Engineer: The surface this binder covers is a patch of helices, with neighbouring strands and loops, on a GNAT family N-acetyltransferase from Flavobacteriaceae.

The target sequence is: MKNIKKITALETFPVRHPVLRAEKPIESCNFDGDTLETTVHFGLYDSHNLLGVVSLFESKNDLFTHEKQFQIRGMAVLKQHQKKGLGEKLIVHAEKHCSKQKPSLIWFNARKEAVGFYKKMGYQTKGVPFEIKGVGEHIVMFKDISDE

The starting minibinder, 90 residues long, is: MAENMSAQEQFRYYIEKMEKIVKDFESLEEPTEEALEEAKREVRELHEELLEAIRKYADSEKEAKTYKEFARAALKLLLKEMQKYYERKQ

Structure prediction before any mutation:
Amino acid sequence: MKNIKKITALETFPVRHPVLRAEKPIESCNFDGDTLETTVHFGLYDSHNLLGVVSLFESKNDLFTHEKQFQIRGMAVLKQHQKKGLGEKLIVHAEKHCSKQKPSLIWFNARKEAVGFYKKMGYQTKGVPFEIKGVGEHIVMFKDISDE
Amino acid sequence: MAENMSAQEQFRYYIEKMEKIVKDFESLEEPTEEALEEAKREVRELHEELLEAIRKYADSEKEAKTYKEFARAALKLLLKEMQKYYERKQ
Repeated sequence: MKNIKKITALETFPVRHPVLRAEKPIESCNFDGDTLETTVHFGLYDSHNLLGVVSLFESKNDLFTHEKQFQIRGMAVLKQHQKKGLGEKLIVHAEKHCSKQKPSLIWFNARKEAVGFYKKMGYQTKGVPFEIKGVGEHIVMFKDISDE
Repeated sequence: MAENMSAQEQFRYYIEKMEKIVKDFESLEEPTEEALEEAKREVRELHEELLEAIRKYADSEKEAKTYKEFARAALKLLLKEMQKYYERKQ
């Protein structure tokens, strides 16, 4: 039975590391702001097995004027479980969490290869592409979250 | 242990117990050095239990090594967090 729960930053490491920080020191899985009270982490479990994670940070981007802004970081699904809709489930769950603090905006830095996926989920691009050193070309994507 | 456990389940179980100790310590308005050292001791004891649980429940030596590395990193981060909190309250 698949279930999404709040988890702690340290509980994300078994997924963050193999998916996002492979071959890097495990300490690189510790993100700035991970332990702030405003930060929330979600884990997707199948029974007792953690399959995917996503983190939601209160963080403003200068491209937007919204009072309440959330940044998605650390979106990861274990390789053997990818392409089965689990990433979408995690993002939808994060969106439901944000809708409780309306009106709000979700934004993130999307890799070029993932723009199509997020567009299908209703996200739009903002600004121009930019390079993240060692990672590649990105663009800001966003979605307005409200119960209007 | 009555549970049908994996290294991942053991990691989660012990990390949550260690985090509770840290949370309880960080609820102190005026933490003493004695309280800090006691919290550190308790976290280190749980870390040793976690290492043994990983050895017992990991499916391979590779998995055991990986989860021991996660456990080590968690210990260092939690100890550092408590030390920083203590210093801020002085």

How do they meet?

Analyst: The binder's first and third helices lie across the target's nonpolar Leu10, Phe13, Pro14 and Ile26, with polar residues nearby. All structures and binding changes here are computed predictions, not measurements. Each variant is compared with the template, the best design so far, and replaces it only by ranking higher.

Engineer: What happens with arginine in place of the binder's Ile15?

Analyst: It ranks far worse. Ile15 rests against target Leu10, whereas arginine has no reliably predicted position. A long, charged side chain probably suits this nonpolar spot poorly.

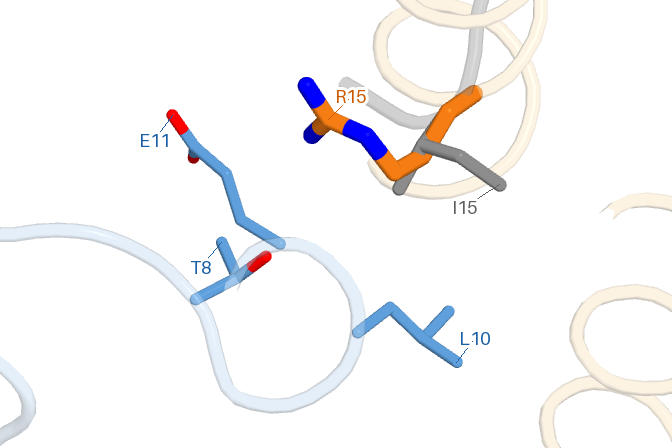
Arginine (orange) in place of Ile15 (gray), with target Thr8, Leu10 and Glu11 in blue. These views use one predicted model apiece and draw its polar contacts as dashes; the description keeps to bonds found in a majority of the models.

Engineer: And tryptophan in place of Glu19?

Analyst: That is expected to reduce affinity. Glu19 hydrogen-bonds to target Thr8 and touches Leu10, though it lies near the like-charged Glu11. Tryptophan touches Thr8 and Thr35 without the hydrogen bond, a loss that may outweigh any relief from repulsion.

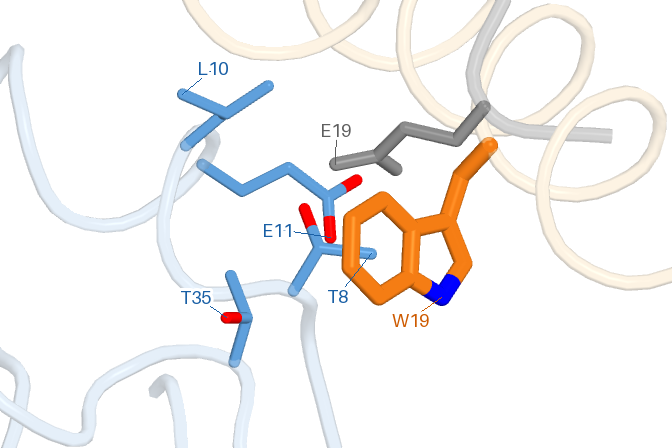
Tryptophan in place of Glu19, with target Thr8, Leu10, Glu11 and Thr35.

Engineer: How about asparagine in place of Phe11?

Analyst: The variant ranks lower. The phenylalanine ring lies against target Pro14, while the smaller, polar asparagine finds no lasting contact, presumably leaving that surface less covered.

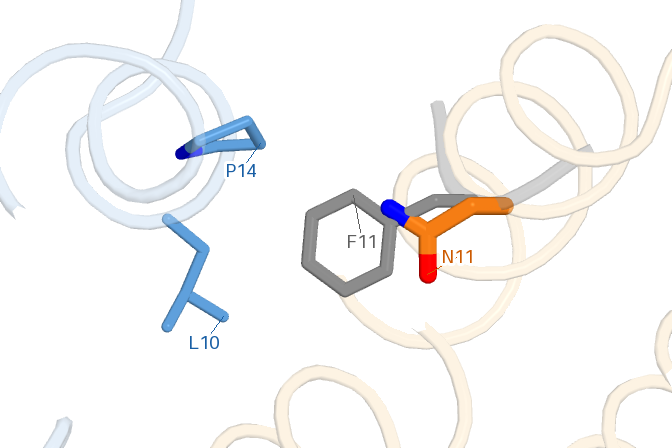
Asparagine in place of Phe11, with target Leu10 and Pro14.

Engineer: And tyrosine in place of Phe11?

Analyst: It ranks better and becomes the template. Tyrosine keeps a ring against target Pro14, adds contact with Leu10 and hydrogen-bonds to that leucine's backbone. The added hydroxyl seems to supply a polar anchor without sacrificing nonpolar contact.

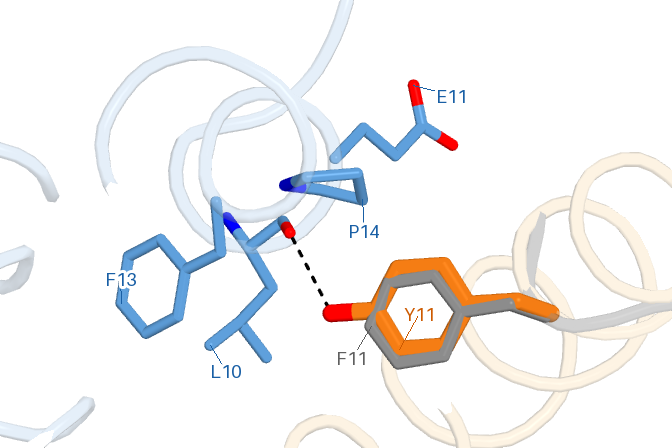
Tyrosine in place of Phe11, with target Leu10, Glu11, Phe13 and Pro14.

Engineer: What does methionine in place of Glu19 do?

Analyst: This mutation is expected to hurt. Methionine still reaches target Thr8 but makes no hydrogen bond to it. Tryptophan shares that loss, which suggests the bond matters.

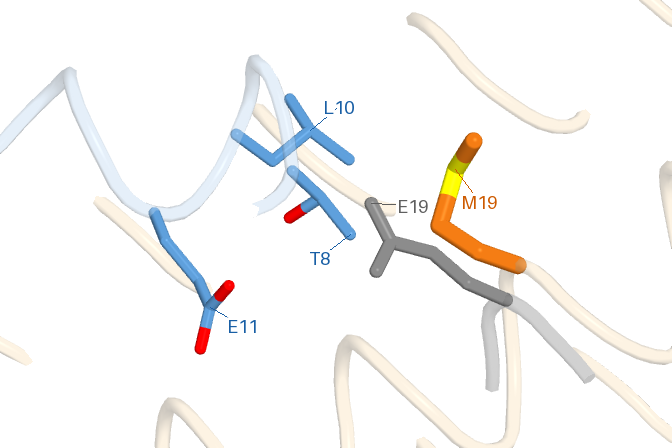
Methionine in place of Glu19, with target Thr8, Leu10 and Glu11.

Engineer: What about phenylalanine in place of Glu9?

Analyst: It ranks about the same, so Glu9 stays. Glutamate sits against target His48, and the ring only grazes it, apparently gaining little from its size. Binder Glu19 also slips away from target Leu10.

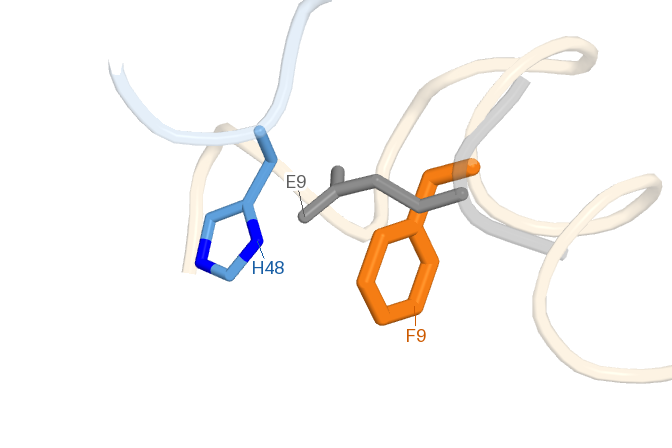
Phenylalanine in place of Glu9, with target His48.

Engineer: How does valine in place of Arg12 fare?

Analyst: It is expected to enhance affinity, and it is carried forward. Arginine touches target Glu11 and hydrogen-bonds to Tyr45, but brings its positive charge close to Lys5. Valine keeps only the Glu11 contact, and binder Glu19 loses touch with target Leu10. Removing the repulsion may be worth more than those lost interactions.

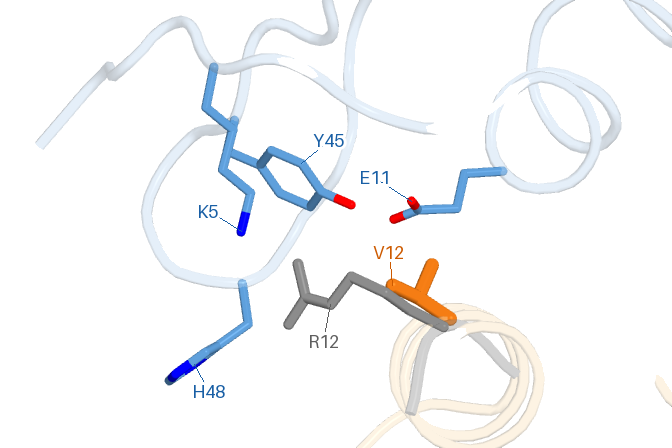
Valine in place of Arg12, with target Lys5, Glu11, Tyr45 and His48.

Engineer: On the third helix, what about valine in place of Ala73?

Analyst: That ranks higher and joins the template. Alanine meets target Ile26, while valine reaches Glu27 as well, so the larger side chain plausibly fills spare room. Elsewhere, binder Gln8 gains contact with target Pro14, and binder Val12 parts from target Glu11.

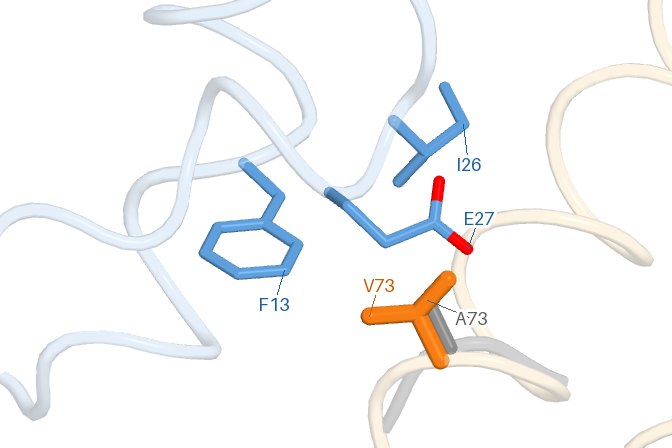
Valine in place of Ala73, with target Phe13, Ile26 and Glu27.

Engineer: And alanine in place of Leu78?

Analyst: The variant ranks worse. Leu78 leans on target Leu10, and alanine appears too short to hold any contact. Binder Val12 regains target Glu11, evidently without making up the difference.

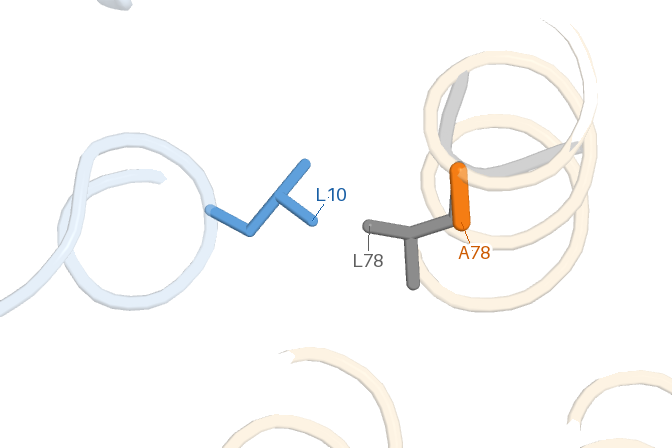
Alanine in place of Leu78, with target Leu10.

Engineer: What comes of glutamate in place of Tyr11?

Analyst: It is expected to reduce affinity sharply. The contacts with target Leu10 and Pro14 disappear, including the backbone hydrogen bond, and binder Gln8 lets go of target Pro14 and Leu50. New interactions form, among them a salt bridge from binder Lys76 to target Glu27, but trading a ring for a charge on this nonpolar patch probably costs much more.

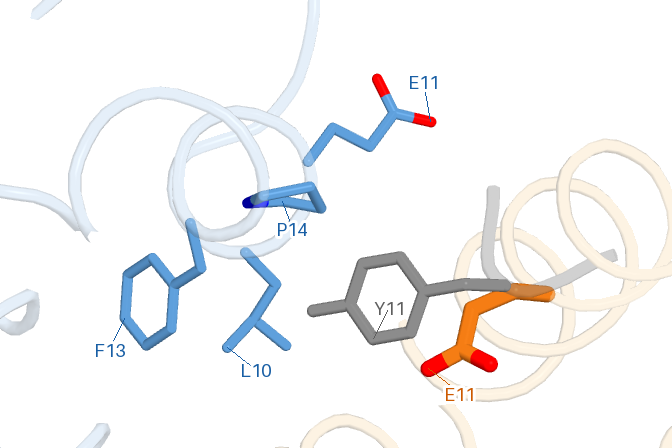
Glutamate in place of Tyr11, with target Leu10, Glu11, Phe13 and Pro14.

Engineer: How about glutamine in place of Glu16?

Analyst: The ranking is essentially unchanged, and the template stands. Glutamine replaces a like-charge pairing with target Glu11 by a hydrogen bond. That looks favorable, so the contacts don't explain this result.

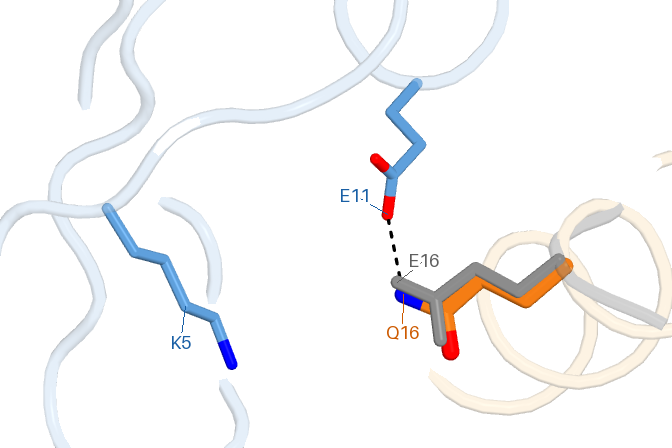
Glutamine in place of Glu16, with target Lys5 and Glu11.

Engineer: And phenylalanine in place of Leu78?

Analyst: It ranks lower. The ring still meets target Leu10, but binder Ile15 no longer does. With alanine also ranking lower, the likely requirement is fit: enough length to reach Leu10 without disturbing its other partners.

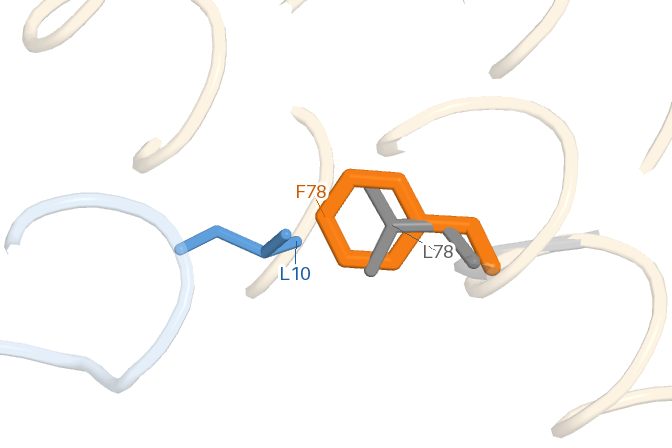
Phenylalanine in place of Leu78, with target Leu10.

Engineer: What does alanine in place of Glu16 do?

Analyst: It ranks about level with the template and is not kept. Both the contact with target Glu11 and the charge repulsion go, and they may offset each other. Taken with glutamine, this suggests the position contributes little overall.

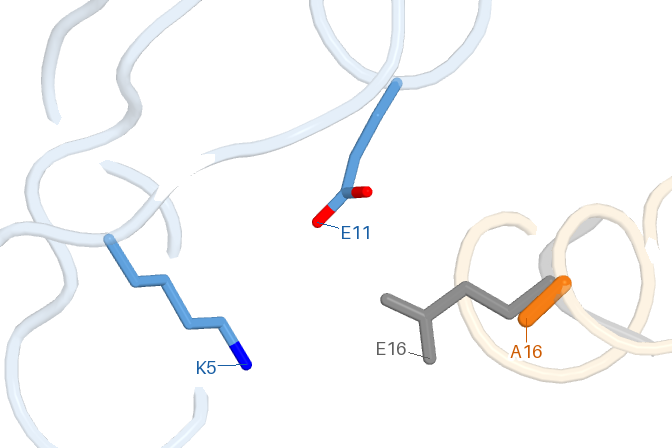
Alanine in place of Glu16, with target Lys5 and Glu11.

Engineer: What about histidine in place of Ile15?

Analyst: That is expected to hurt badly. Histidine still touches target Leu10, but binder Glu19 loses its hydrogen bond to target Thr8, and binder Gln8 leaves target Pro14. As with arginine, a more polar side chain of a different shape seems a poor substitute for isoleucine.

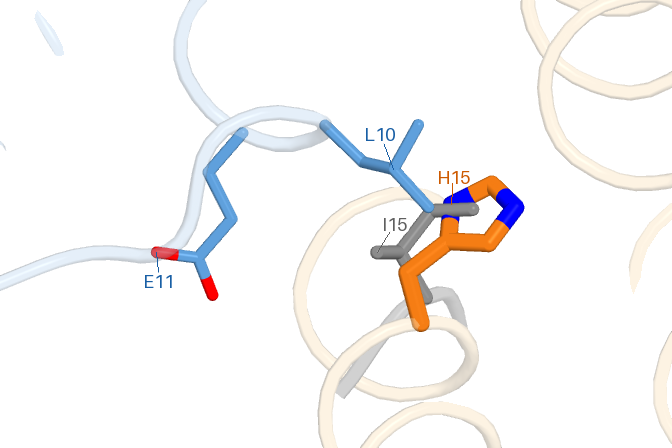
Histidine in place of Ile15, with target Leu10 and Glu11.

Engineer: And histidine in place of Glu9?

Analyst: Predicted affinity hardly moves, so the template is retained. Either side chain lies against target His48. Binder Asn4 now reaches His48 too, and binder Val12 touches target Glu11, with no apparent benefit.

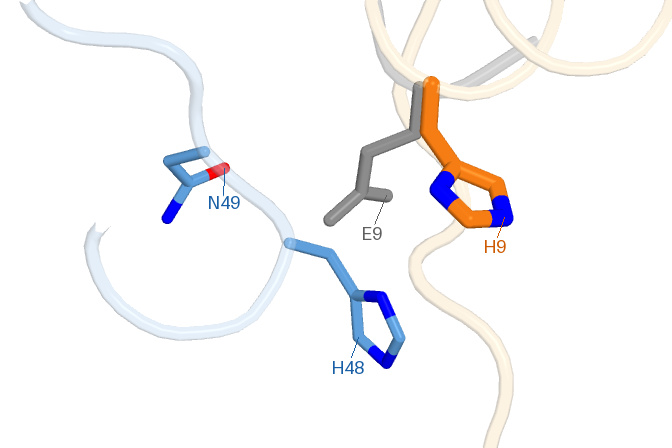
Histidine in place of Glu9, with target His48 and Asn49.

Engineer: How does isoleucine in place of Phe70 fare?

Analyst: It ranks about the same, and Phe70 stays. The ring spans target Phe13, Pro14, His17 and Ile26, while isoleucine keeps only Phe13 and Ile26. Those may be the contacts that matter most here.

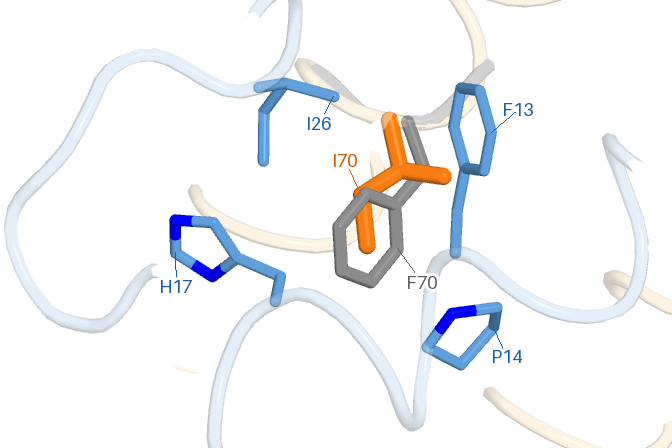
Isoleucine in place of Phe70, with target Phe13, Pro14, His17 and Ile26.

Engineer: Which design is best overall?

Analyst: The one with tyrosine in place of Phe11, valine in place of Arg12 and valine in place of Ala73. It ranks far better than the start. Its interface is predicted with confidence and includes a salt bridge from binder Arg72 to target Glu27.

Its sequence is: MAENMSAQEQYVYYIEKMEKIVKDFESLEEPTEEALEEAKREVRELHEELLEAIRKYADSEKEAKTYKEFARVALKLLLKEMQKYYERKQ

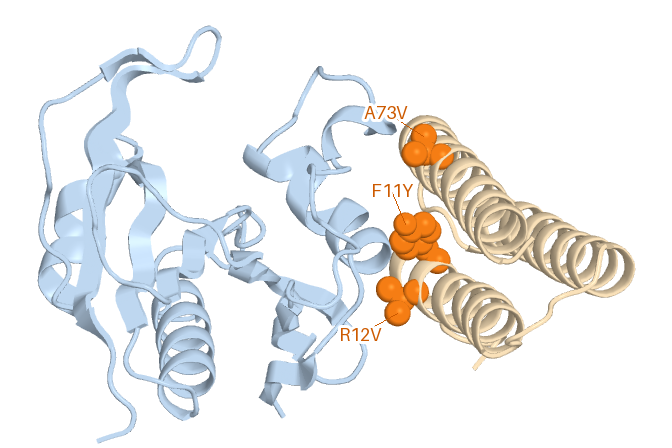
The final complex, with the target pale blue, the binder pale orange and the side chains that differ from the start as orange spheres.

Engineer: So what does this target want from a binder?

Analyst: The predictions favor well-fitted nonpolar cover over target Leu10 and Pro14. On the binder, that means isoleucine at 15, leucine at 78 and an aromatic ring at 11, preferably tyrosine with its hydrogen bond to the target backbone. Around that core, they favor glutamate at 19 to bond with target Thr8, valine at 73 against target Ile26 and Glu27, and uncharged valine at 12. Binder positions 9 and 16 appear tolerant, and 70 accepts isoleucine about as well as phenylalanine.

They disfavor charged or strongly polar replacements at 11 and 15, a much smaller or bulkier residue at 78, giving up the hydrogen bond at 19 and, probably, positive charge near target Lys5.